Substitutions in a nanobody against a streptococcal DUF1398 protein

An aspartate on a surface loop stands out in this site, because all three binding loops (CDRs) of the starting nanobody converge on it. It belongs to the target, a DUF1398 domain-containing protein from Streptococcus. Every structure here, and every verdict on whether binding rises, falls or holds, is computed rather than measured.

Target sequence: MFTLENINRGHEQFTGPDFPKLIAYFKELGMVENRVNIQSGLVTYRSTTGQLLEKTGYQVTGLVADKVNRDQFLASLRHHQAGQTDFPTFCQETAEAGIYQWVIDLEAMTCSYVDKTGEPVFVEIIPSVDK

Starting nanobody: QLQLVESGGGLVQAGGSMRLSCAASRNVVGYSMGWHRQAPGKQRELVAKIAGTRIEYADSVKGRFTISRDNTKNTVYLQMNSLKVEDTAVYYCAANGRYSPLEYWGQGTQVTVSS

Modelled complex:
């Protein structure tokens, strides 16, 4: 069932490096989109039937930078994927690099990092675990 | 649910040392673990954090405080040396995952440094 309780259970169960398993679990709940607004800290989850669930995540200090620094962002992403930063630190670093939000599209299996104008700065492919 | 419990706080004379412990109720290998503090009338501030092999300290405690973790005991420690009156605060243990907006906090332990 598509509920905050079940979503939070997924976050607790699939911690650390097992991001593709977390995404597969969210798909089984009927999720099609997970969006993180870096500036506000708002986290949203949207279902195949159009349900929208919201929660407050981590709110960065200061404002998302006006200018995008793609090289700085990519360095931060590499460190994060290597386990050297947690969710709050990654949010702070992406804000400093000019990233306003990221959007996980569970149908396309992508994560898009977008600037203040909504333009994609980087799109990553999320590996499938259905092999 | 992950629960965090701090211990080791109390009263200590300026210049002294104290060690705080934070026990987690389950395996925390994939989590960052850290210490924050809040003095009366001030905002909670990061003191020290460990994520993977990366360790980070607030400037005000560098060289005096050391964070460490023992994953076999699901415990993180804060060794505080050369304590100053301004280190007086409630100290909170915190844990954060890599991809989760969920934050976990202990209830805090009081550290009071007397001159």
């Amino acid at each position: 069932m598509f509920t905050l309780e079940n979503i939070n259970r997924g976050h607790e169960q699939f911690t650390g490096p097992d991001f593709p398993k977390l995404i597969a679990y969210f798909k089984e709940l009927g999720m099609v989109e997970n969006r993180v607004n870096i500036q506000s800290g708002l986290v949203t989850y949207r279902s195949t039937t159009g349900q929208l669930l919201e929660k407050t995540g981590y709110q960065v200090t200061g404002l998302v930078a006006d200018k995008v620094n793609r090289d700085q962002f990519l360095a931060s992403l590499r460190h994060h994927q290597a386990g050297q930063t947690d969710f709050p630190t990654f949010c702070q670093e992406t804000a400093e690099a000019g990233i306003y939000q990221w959007v996980i599209d569970l149908e396309a299996m992508t994560c898009s990092y977008v600037d203040k104008t909504g333009e994609p700065v980087f799109v990553e492919i999320i590996p499938s675990v259905d092999k | 649910q992950l629960q965090l419990v701090e211990s080791g706080g109390g009263l200590v004379q300026a210049g002294g040392s104290m060690r705080l412990s934070c026990a987690a109720s389950r395996n925390v290998v994939g989590y960052s673990m850290g210490w924050h503090r809040q003095a009366p009338g001030k905002q909670r501030e990061l003191v020290a954090k460990i994520a993977g092999t990366r360790i980070e300290y607030a400037d005000s405690v560098k060289g005096r405080f050391t964070i460490s973790r023992d994953n076999t005991k699901n415990t993180v420690y804060l060794q505080m040396n050369s304590l100053k009156v301004e280190d007086t605060a409630v100290y909170y243990c915190a844990a954060n995952g890599r991809y989760s907006p969920l934050e976990y906090w202990g209830q805090g332990t009081q550290v009071t440094v007397s001159s």

Numbering runs sequentially along each chain, not by an antibody scheme, and the target's aspartate is Asp86. Substitutions are always in the nanobody. Each mutant is compared with the parent sequence, meaning the best design so far.

Is predicted binding lower or higher with serine in place of Glu103, a CDR3 residue that only grazes the target's Tyr58 and Pro88? Neither; it is essentially the same. Serine makes no lasting contact, which suggests that the glutamate's length and charge contribute little here. The parent sequence keeps Glu103.

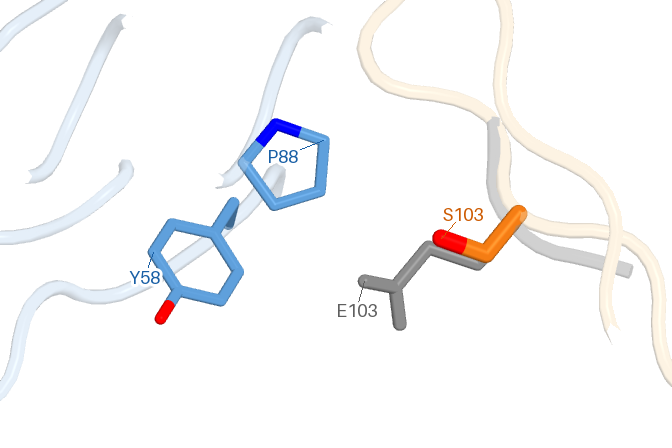
Serine (orange) in place of Glu103 (gray), with the target's Tyr58 and Pro88 in blue. Here and below, any dashes link polar atoms that lie close in one sampled model; the text counts only contacts that most of the models share.

Would a mutant with tyrosine in place of Ala51, isoleucine in place of Asn96 and histidine in place of Arg98 outcompete the parent sequence? Ala51 in CDR2 rests on target Thr85. In CDR3, Asn96 touches target Asp86 and Pro88, and Arg98 engages target Gly16, His80, Gln81 and Gly83. No, the mutant is predicted to lose. Tyrosine spreads over target Gly83 to Asp86, isoleucine keeps the asparagine's partners, and histidine bonds to the target backbone, but the nanobody's Lys49, Arg54 and Pro101 each lose a contact. Added bulk may displace the loops, though no single substitution can be blamed.

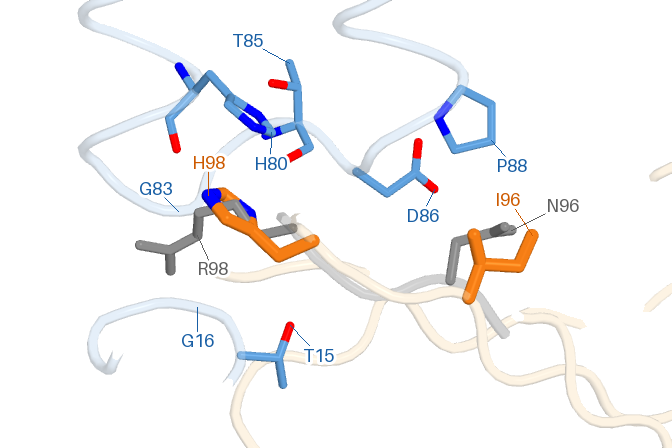
Histidine in place of Arg98 and isoleucine in place of Asn96, with target His80, Asp86 and Pro88.

Which direction does binding move with lysine in place of Arg54, the CDR2 residue that forms a salt bridge with target Glu93 and bonds through its backbone to target Gln84? Downward, by prediction. Lysine merely brushes Gln84, the salt bridge disappears, and neighboring Thr53 loses its own hydrogen bond to Gln84. Positive charge alone seems insufficient without arginine's reach and broad, hydrogen-bonding tip.

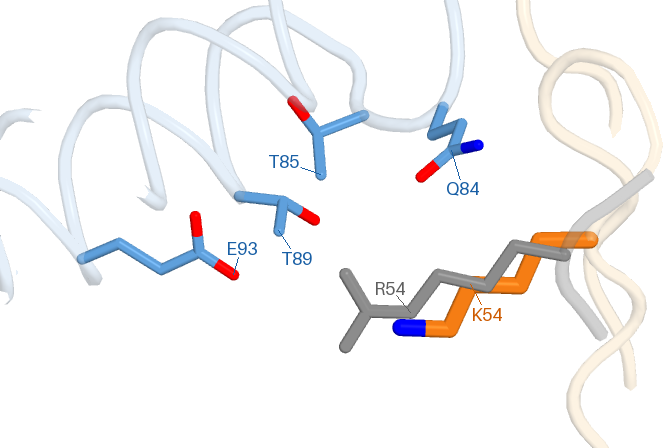
Lysine in place of Arg54, with target Gln84 and Glu93.

Is binding lower or higher with glutamate in place of Asn96, which lies against the target's Asp86 and Pro88? It is predicted to be far lower. The mutant cannot be placed reliably on the target, so its contacts offer no explanation. Repulsion between the new carboxylate and Asp86 is a reasonable guess.

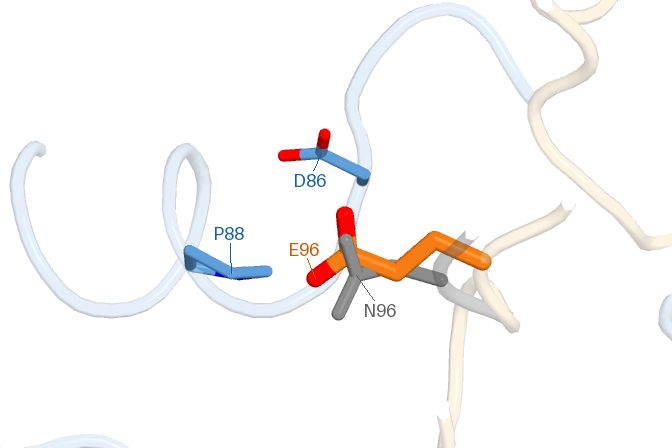
Glutamate in place of Asn96, with target Asp86 and Pro88.

Would threonine in place of Gly52, a CDR2 residue that skims target Gly83 and Gln84, let the mutant outcompete the parent sequence? No, it is expected to lose. Threonine adds a hydrogen bond to the backbone of Gly83, so the contacts do not explain the decline. Perhaps a side chain that branches so near the backbone suits this turn poorly.

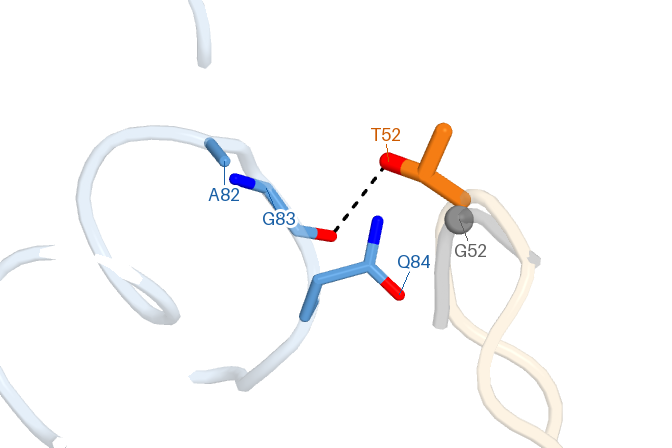
Threonine in place of Gly52, with target Ala82, Gly83 and Gln84.

Which way does predicted binding move with aspartate in place of Ser100, which sits in CDR3 against the target's His11? Upward. Aspartate keeps that contact, while the nanobody's Leu102 shifts from target Asn8 to target Lys55, and its Lys49 and Arg54 each give up a contact. A negative charge probably suits the neighborhood of His11 and Lys55, although no salt bridge appears in this model. Asp100 joins the parent sequence.

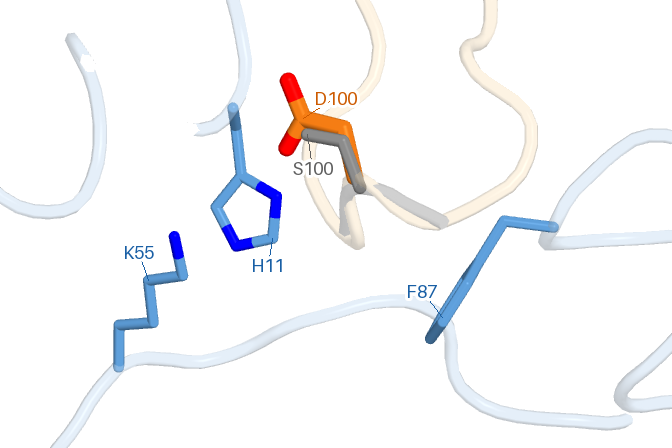
Aspartate in place of Ser100, with target His11, Lys55 and Phe87.

Is binding lower or higher with tyrosine in place of Gly30, lysine in place of Gly52 and tryptophan in place of Tyr99? Gly30 in CDR1 hardly reaches target Thr15, Gly52 skims target Gly83, and Tyr99 in CDR3 lies against target Gly16 and Phe19. Predicted binding is higher. Tyr30 covers the target's Thr15, Gly16 and Pro17, while Trp99 bonds to the Gly16 backbone and presses against target Phe19, His80 and Gln81. Lys52 finds no stable partner. The two rings probably help by burying more surface, but this mutant cannot separate their effects. All three substitutions are carried forward.

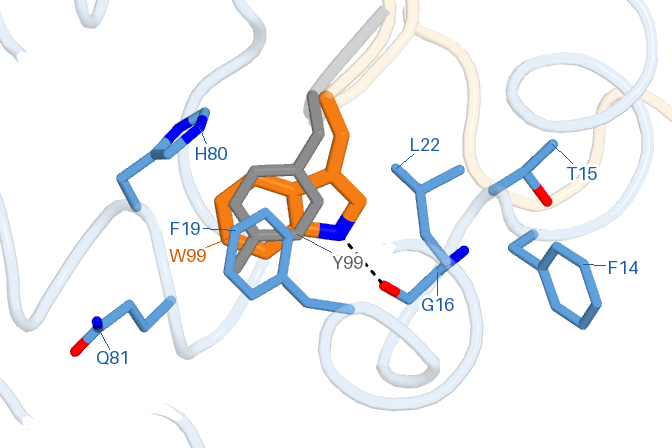
Tryptophan in place of Tyr99, with target Gly16, Phe19, His80 and Gln81.

Would a mutant with leucine in place of Pro101 outcompete the parent sequence? This CDR3 proline nestles among target His11, Val43, Lys55 and Phe87 and shares a backbone hydrogen bond with target Tyr58. No, the mutant is predicted to lose by a wide margin. Leucine touches target Gly57, Tyr58 and Phe87, but the other proline contacts go, as does a salt bridge from the nanobody's Arg26 to target Glu12. Proline's compact, rigid ring likely sets the shape of the loop.

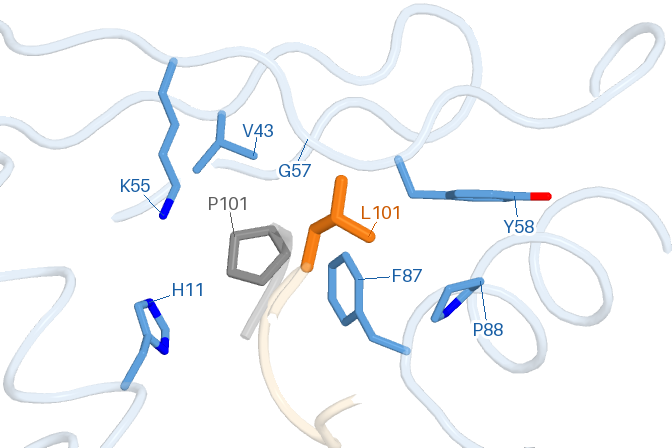
Leucine in place of Pro101, with target His11, Gly57, Tyr58 and Phe87.

Which direction does binding move with glutamine in place of Tyr30 and leucine in place of Trp99? The tyrosine covers target Thr15 to Pro17, and the tryptophan meets target Gly16, Phe19, His80 and Gln81. The computed direction is downward. Glutamine only grazes the loop, and leucine touches target Phe19 and Leu22 but cannot supply tryptophan's side-chain hydrogen bond. The loss of either broad ring could account for the result.

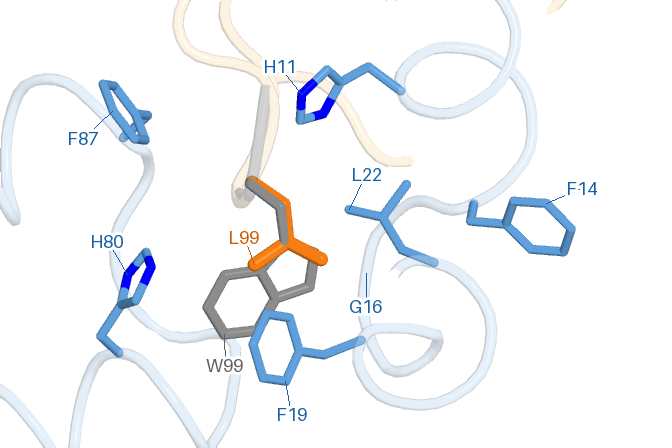
Leucine in place of Trp99, with target Phe19, Leu22 and His80.

Is binding lower or higher with glycine back in place of Tyr30, on the target's Thr15 loop, and tyrosine back in place of Trp99, beside target Phe19 and His80? Lower, the prediction says. Glycine scarcely reaches Thr15, and Tyr99 touches Phe19 and bonds through its backbone to target His11 but misses His80. Since Lys52 is still present, the earlier gain appears to need one or both of Tyr30 and Trp99.

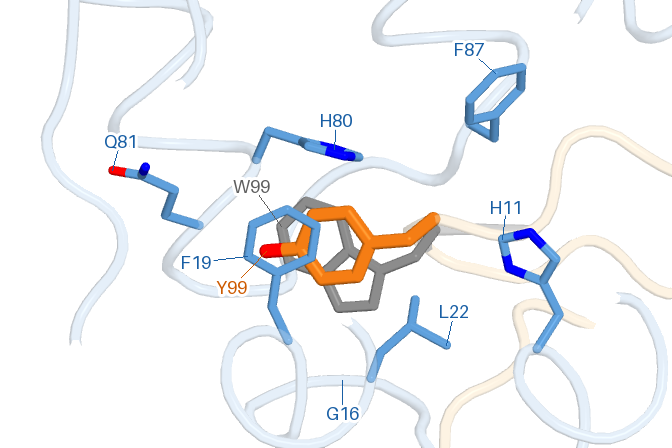
Tyrosine in place of Trp99, with target His11, Phe19 and His80.

Would methionine in place of Pro101, amid target His11, Val43, Lys55, Tyr58 and Phe87, give a mutant that outcompetes the parent sequence? No, it is expected to lose. Methionine lies along target Gly57, Tyr58, Phe87 and Pro88, and again the backbone bond to Tyr58 and the nanobody's Arg26 salt bridge vanish. A flexible chain may be easier to accommodate than branched leucine, but neither appears to reproduce proline's fit.

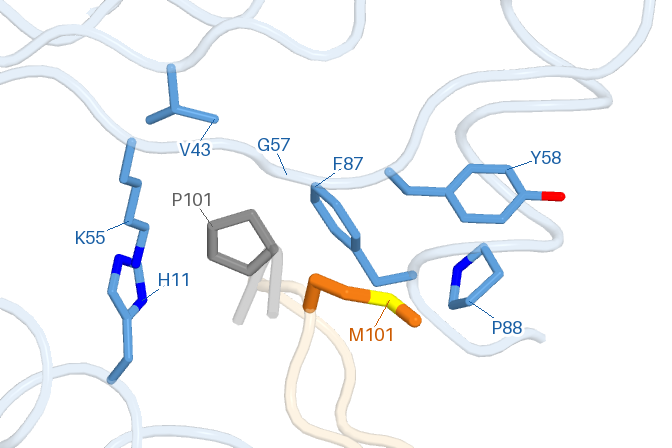
Methionine in place of Pro101, with target Gly57, Tyr58, Phe87 and Pro88.

Which way does binding move with methionine in place of Trp99 and arginine in place of Asp100? The tryptophan spans target Gly16, Phe19, His80 and Gln81, and the aspartate touches target His11. It moves sharply downward in the prediction. Methionine retains only His80, while arginine touches target His11 and Leu22 and bonds to the backbone of target Phe14. The nanobody's Arg98 also loses some packing. The missing ring, the reversed charge near target Lys55, or both may be responsible.

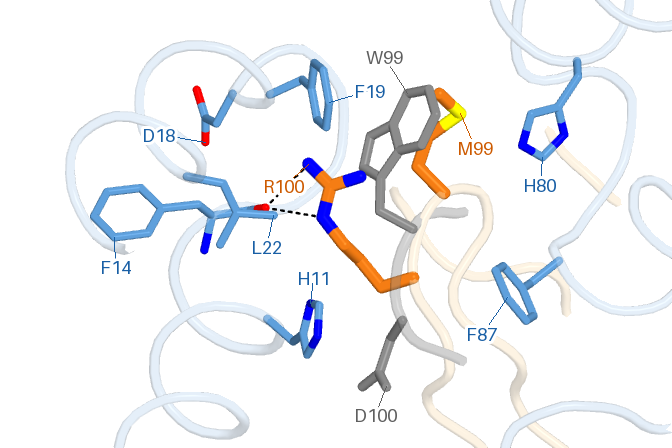
Methionine in place of Trp99 and arginine in place of Asp100, with target His11, Phe14, Phe19 and His80.

Is predicted binding lower or higher with leucine in place of Tyr30, which lies across the target's Thr15, Gly16 and Pro17? Lower. Leucine reaches only Thr15, and the nanobody's Trp99 loses its hold on target Gly16 and Gln81. This lone substitution shows that position 30 matters in its own right. A flat ring probably covers the glycine and proline better than a branched chain does, and may also steady CDR3.

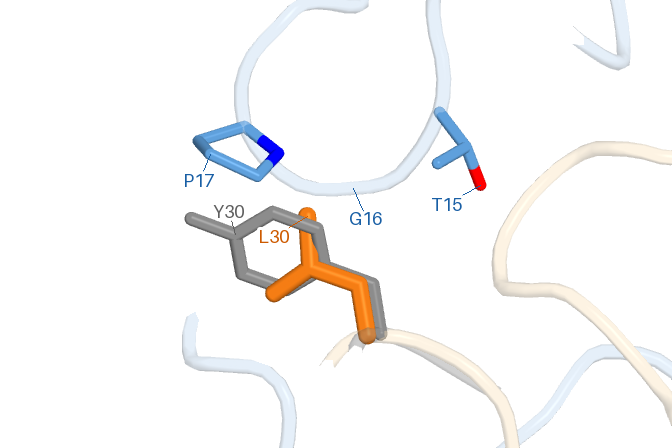
Leucine in place of Tyr30, with target Thr15, Gly16 and Pro17.

Would a mutant with asparagine in place of Arg98, which touches target Gly16 and Gly83 and bonds to target His80 and Gln81, outcompete the parent sequence? Plausibly not; the two are predicted to be evenly matched. Asparagine keeps the backbone bond to His80 and adds one to the Gly16 backbone, while neighboring Trp99 trades target Gly16 and Gln81 for target Phe90. Hydrogen bonding may matter more here than positive charge. Arg98 stays in the parent sequence.

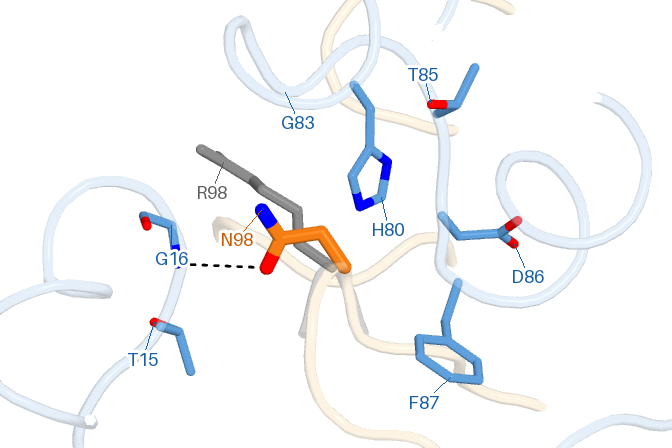
Asparagine in place of Arg98, with target Gly16, His80 and Gly83.

Which direction does binding move with proline in place of Gly97 and glutamine in place of Arg98? The glycine shares a backbone hydrogen bond with target Phe87, and the arginine spans target Gly16, His80, Gln81 and Gly83. Predicted binding moves upward. Glutamine bonds to the target backbone at Gly16, His80 and Gln81, and the nanobody's Leu2, Arg26 and Tyr30 gain contacts. Proline gives up the Phe87 bond and makes only glancing contact, while the nanobody's Ser32 and Asn96 loosen their hold on target Asp86. A stiffer loop, a better polar fit, or both may outweigh those losses. Both substitutions are carried forward.

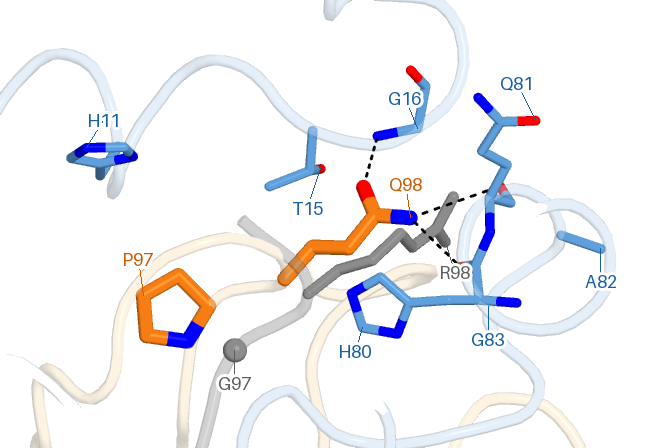
Glutamine in place of Arg98 and proline in place of Gly97, with target His11, Gly16, His80 and Gln81.

Is binding lower or higher with tyrosine in place of Trp99 and alanine in place of Leu102? Trp99 now sits among the target's Phe19, His80, Gln81, Phe90 and Trp102, and the nanobody's Leu102 rests on target Asn8. It is computed to be much lower. Tyrosine keeps only Phe19 and His80, and alanine has no consistent contact. Both smaller side chains probably leave surface uncovered, though their shares of the loss are unknown.

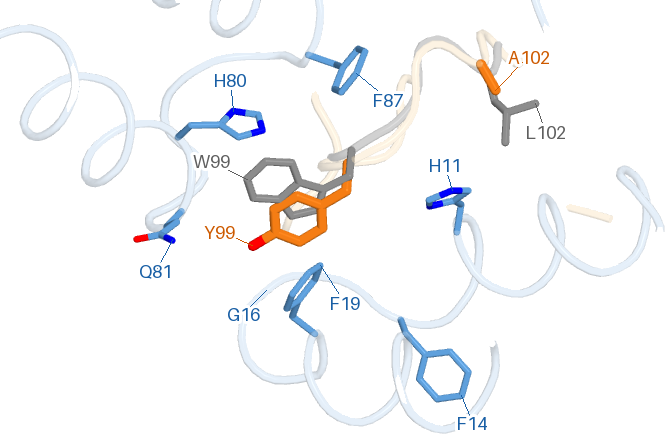
Tyrosine in place of Trp99 and alanine in place of Leu102, with target Phe19, His80 and Gln81.

Would a mutant with phenylalanine in place of Tyr30, aspartate in place of Ser32 and isoleucine in place of Tyr104 outcompete the parent sequence? In CDR1, Tyr30 covers target Thr15 to Pro17, Ala82 and Gly83, and Ser32 touches target Asp86. Tyr104 in CDR3 hydrogen-bonds to target Glu12. No, the mutant is predicted to lose heavily. No trustworthy bound arrangement emerges, so any reason is conjecture: the new aspartate may repel Asp86, and isoleucine lacks a hydroxyl to offer Glu12.

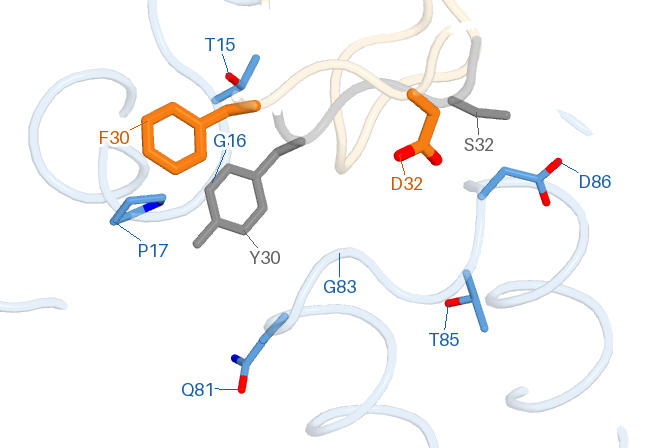
Phenylalanine in place of Tyr30 and aspartate in place of Ser32, with target Thr15, Pro17 and Asp86.

The best design overall carries Tyr30, Lys52, Pro97, Gln98, Trp99 and Asp100. It is predicted to bind far better than the starting nanobody, and its interface is modelled with confidence.

Final sequence: QLQLVESGGGLVQAGGSMRLSCAASRNVVYYSMGWHRQAPGKQRELVAKIAKTRIEYADSVKGRFTISRDNTKNTVYLQMNSLKVEDTAVYYCAANPQWDPLEYWGQGTQVTVSS

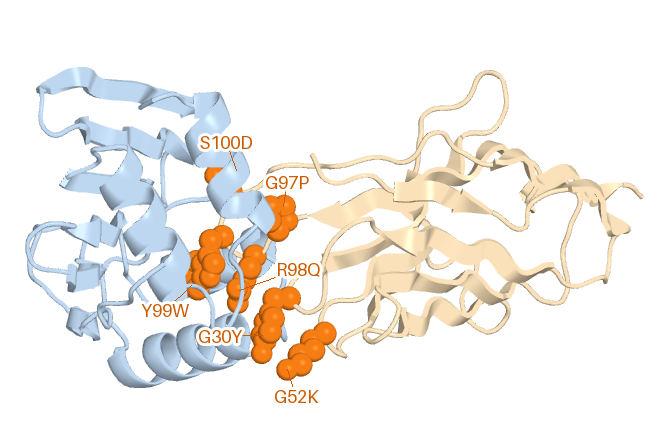
The final complex, with the target pale blue, the nanobody pale orange and the side chains that differ from the start as orange spheres.

The predictions favor a binder with broad aromatic side chains at two positions: tyrosine at 30, over the target's Thr15 to Pro17 loop, and tryptophan at 99, beside target Phe19, His80 and Phe90, although position 99 is only ever changed alongside others. Position 98 suits a polar side chain that bonds to the target backbone and need not be charged, with glutamine next to Pro97 faring best. Position 100 favors aspartate, which pairs with target Lys55 in the final model. Proline at 101 and arginine at 54 are worth keeping, even though Arg54 shows no steady contact in that model. Around this core, the nanobody's Arg26 and Tyr104 meet target Glu12, and its Lys49 pairs with target Asp86.

The predictions disfavor smaller side chains at 30 and 99, leucine or methionine at 101, threonine at 52 and, less certainly, arginine at 100. They also argue against acidic residues facing the target's Asp86, clearly at position 96 and possibly at 32.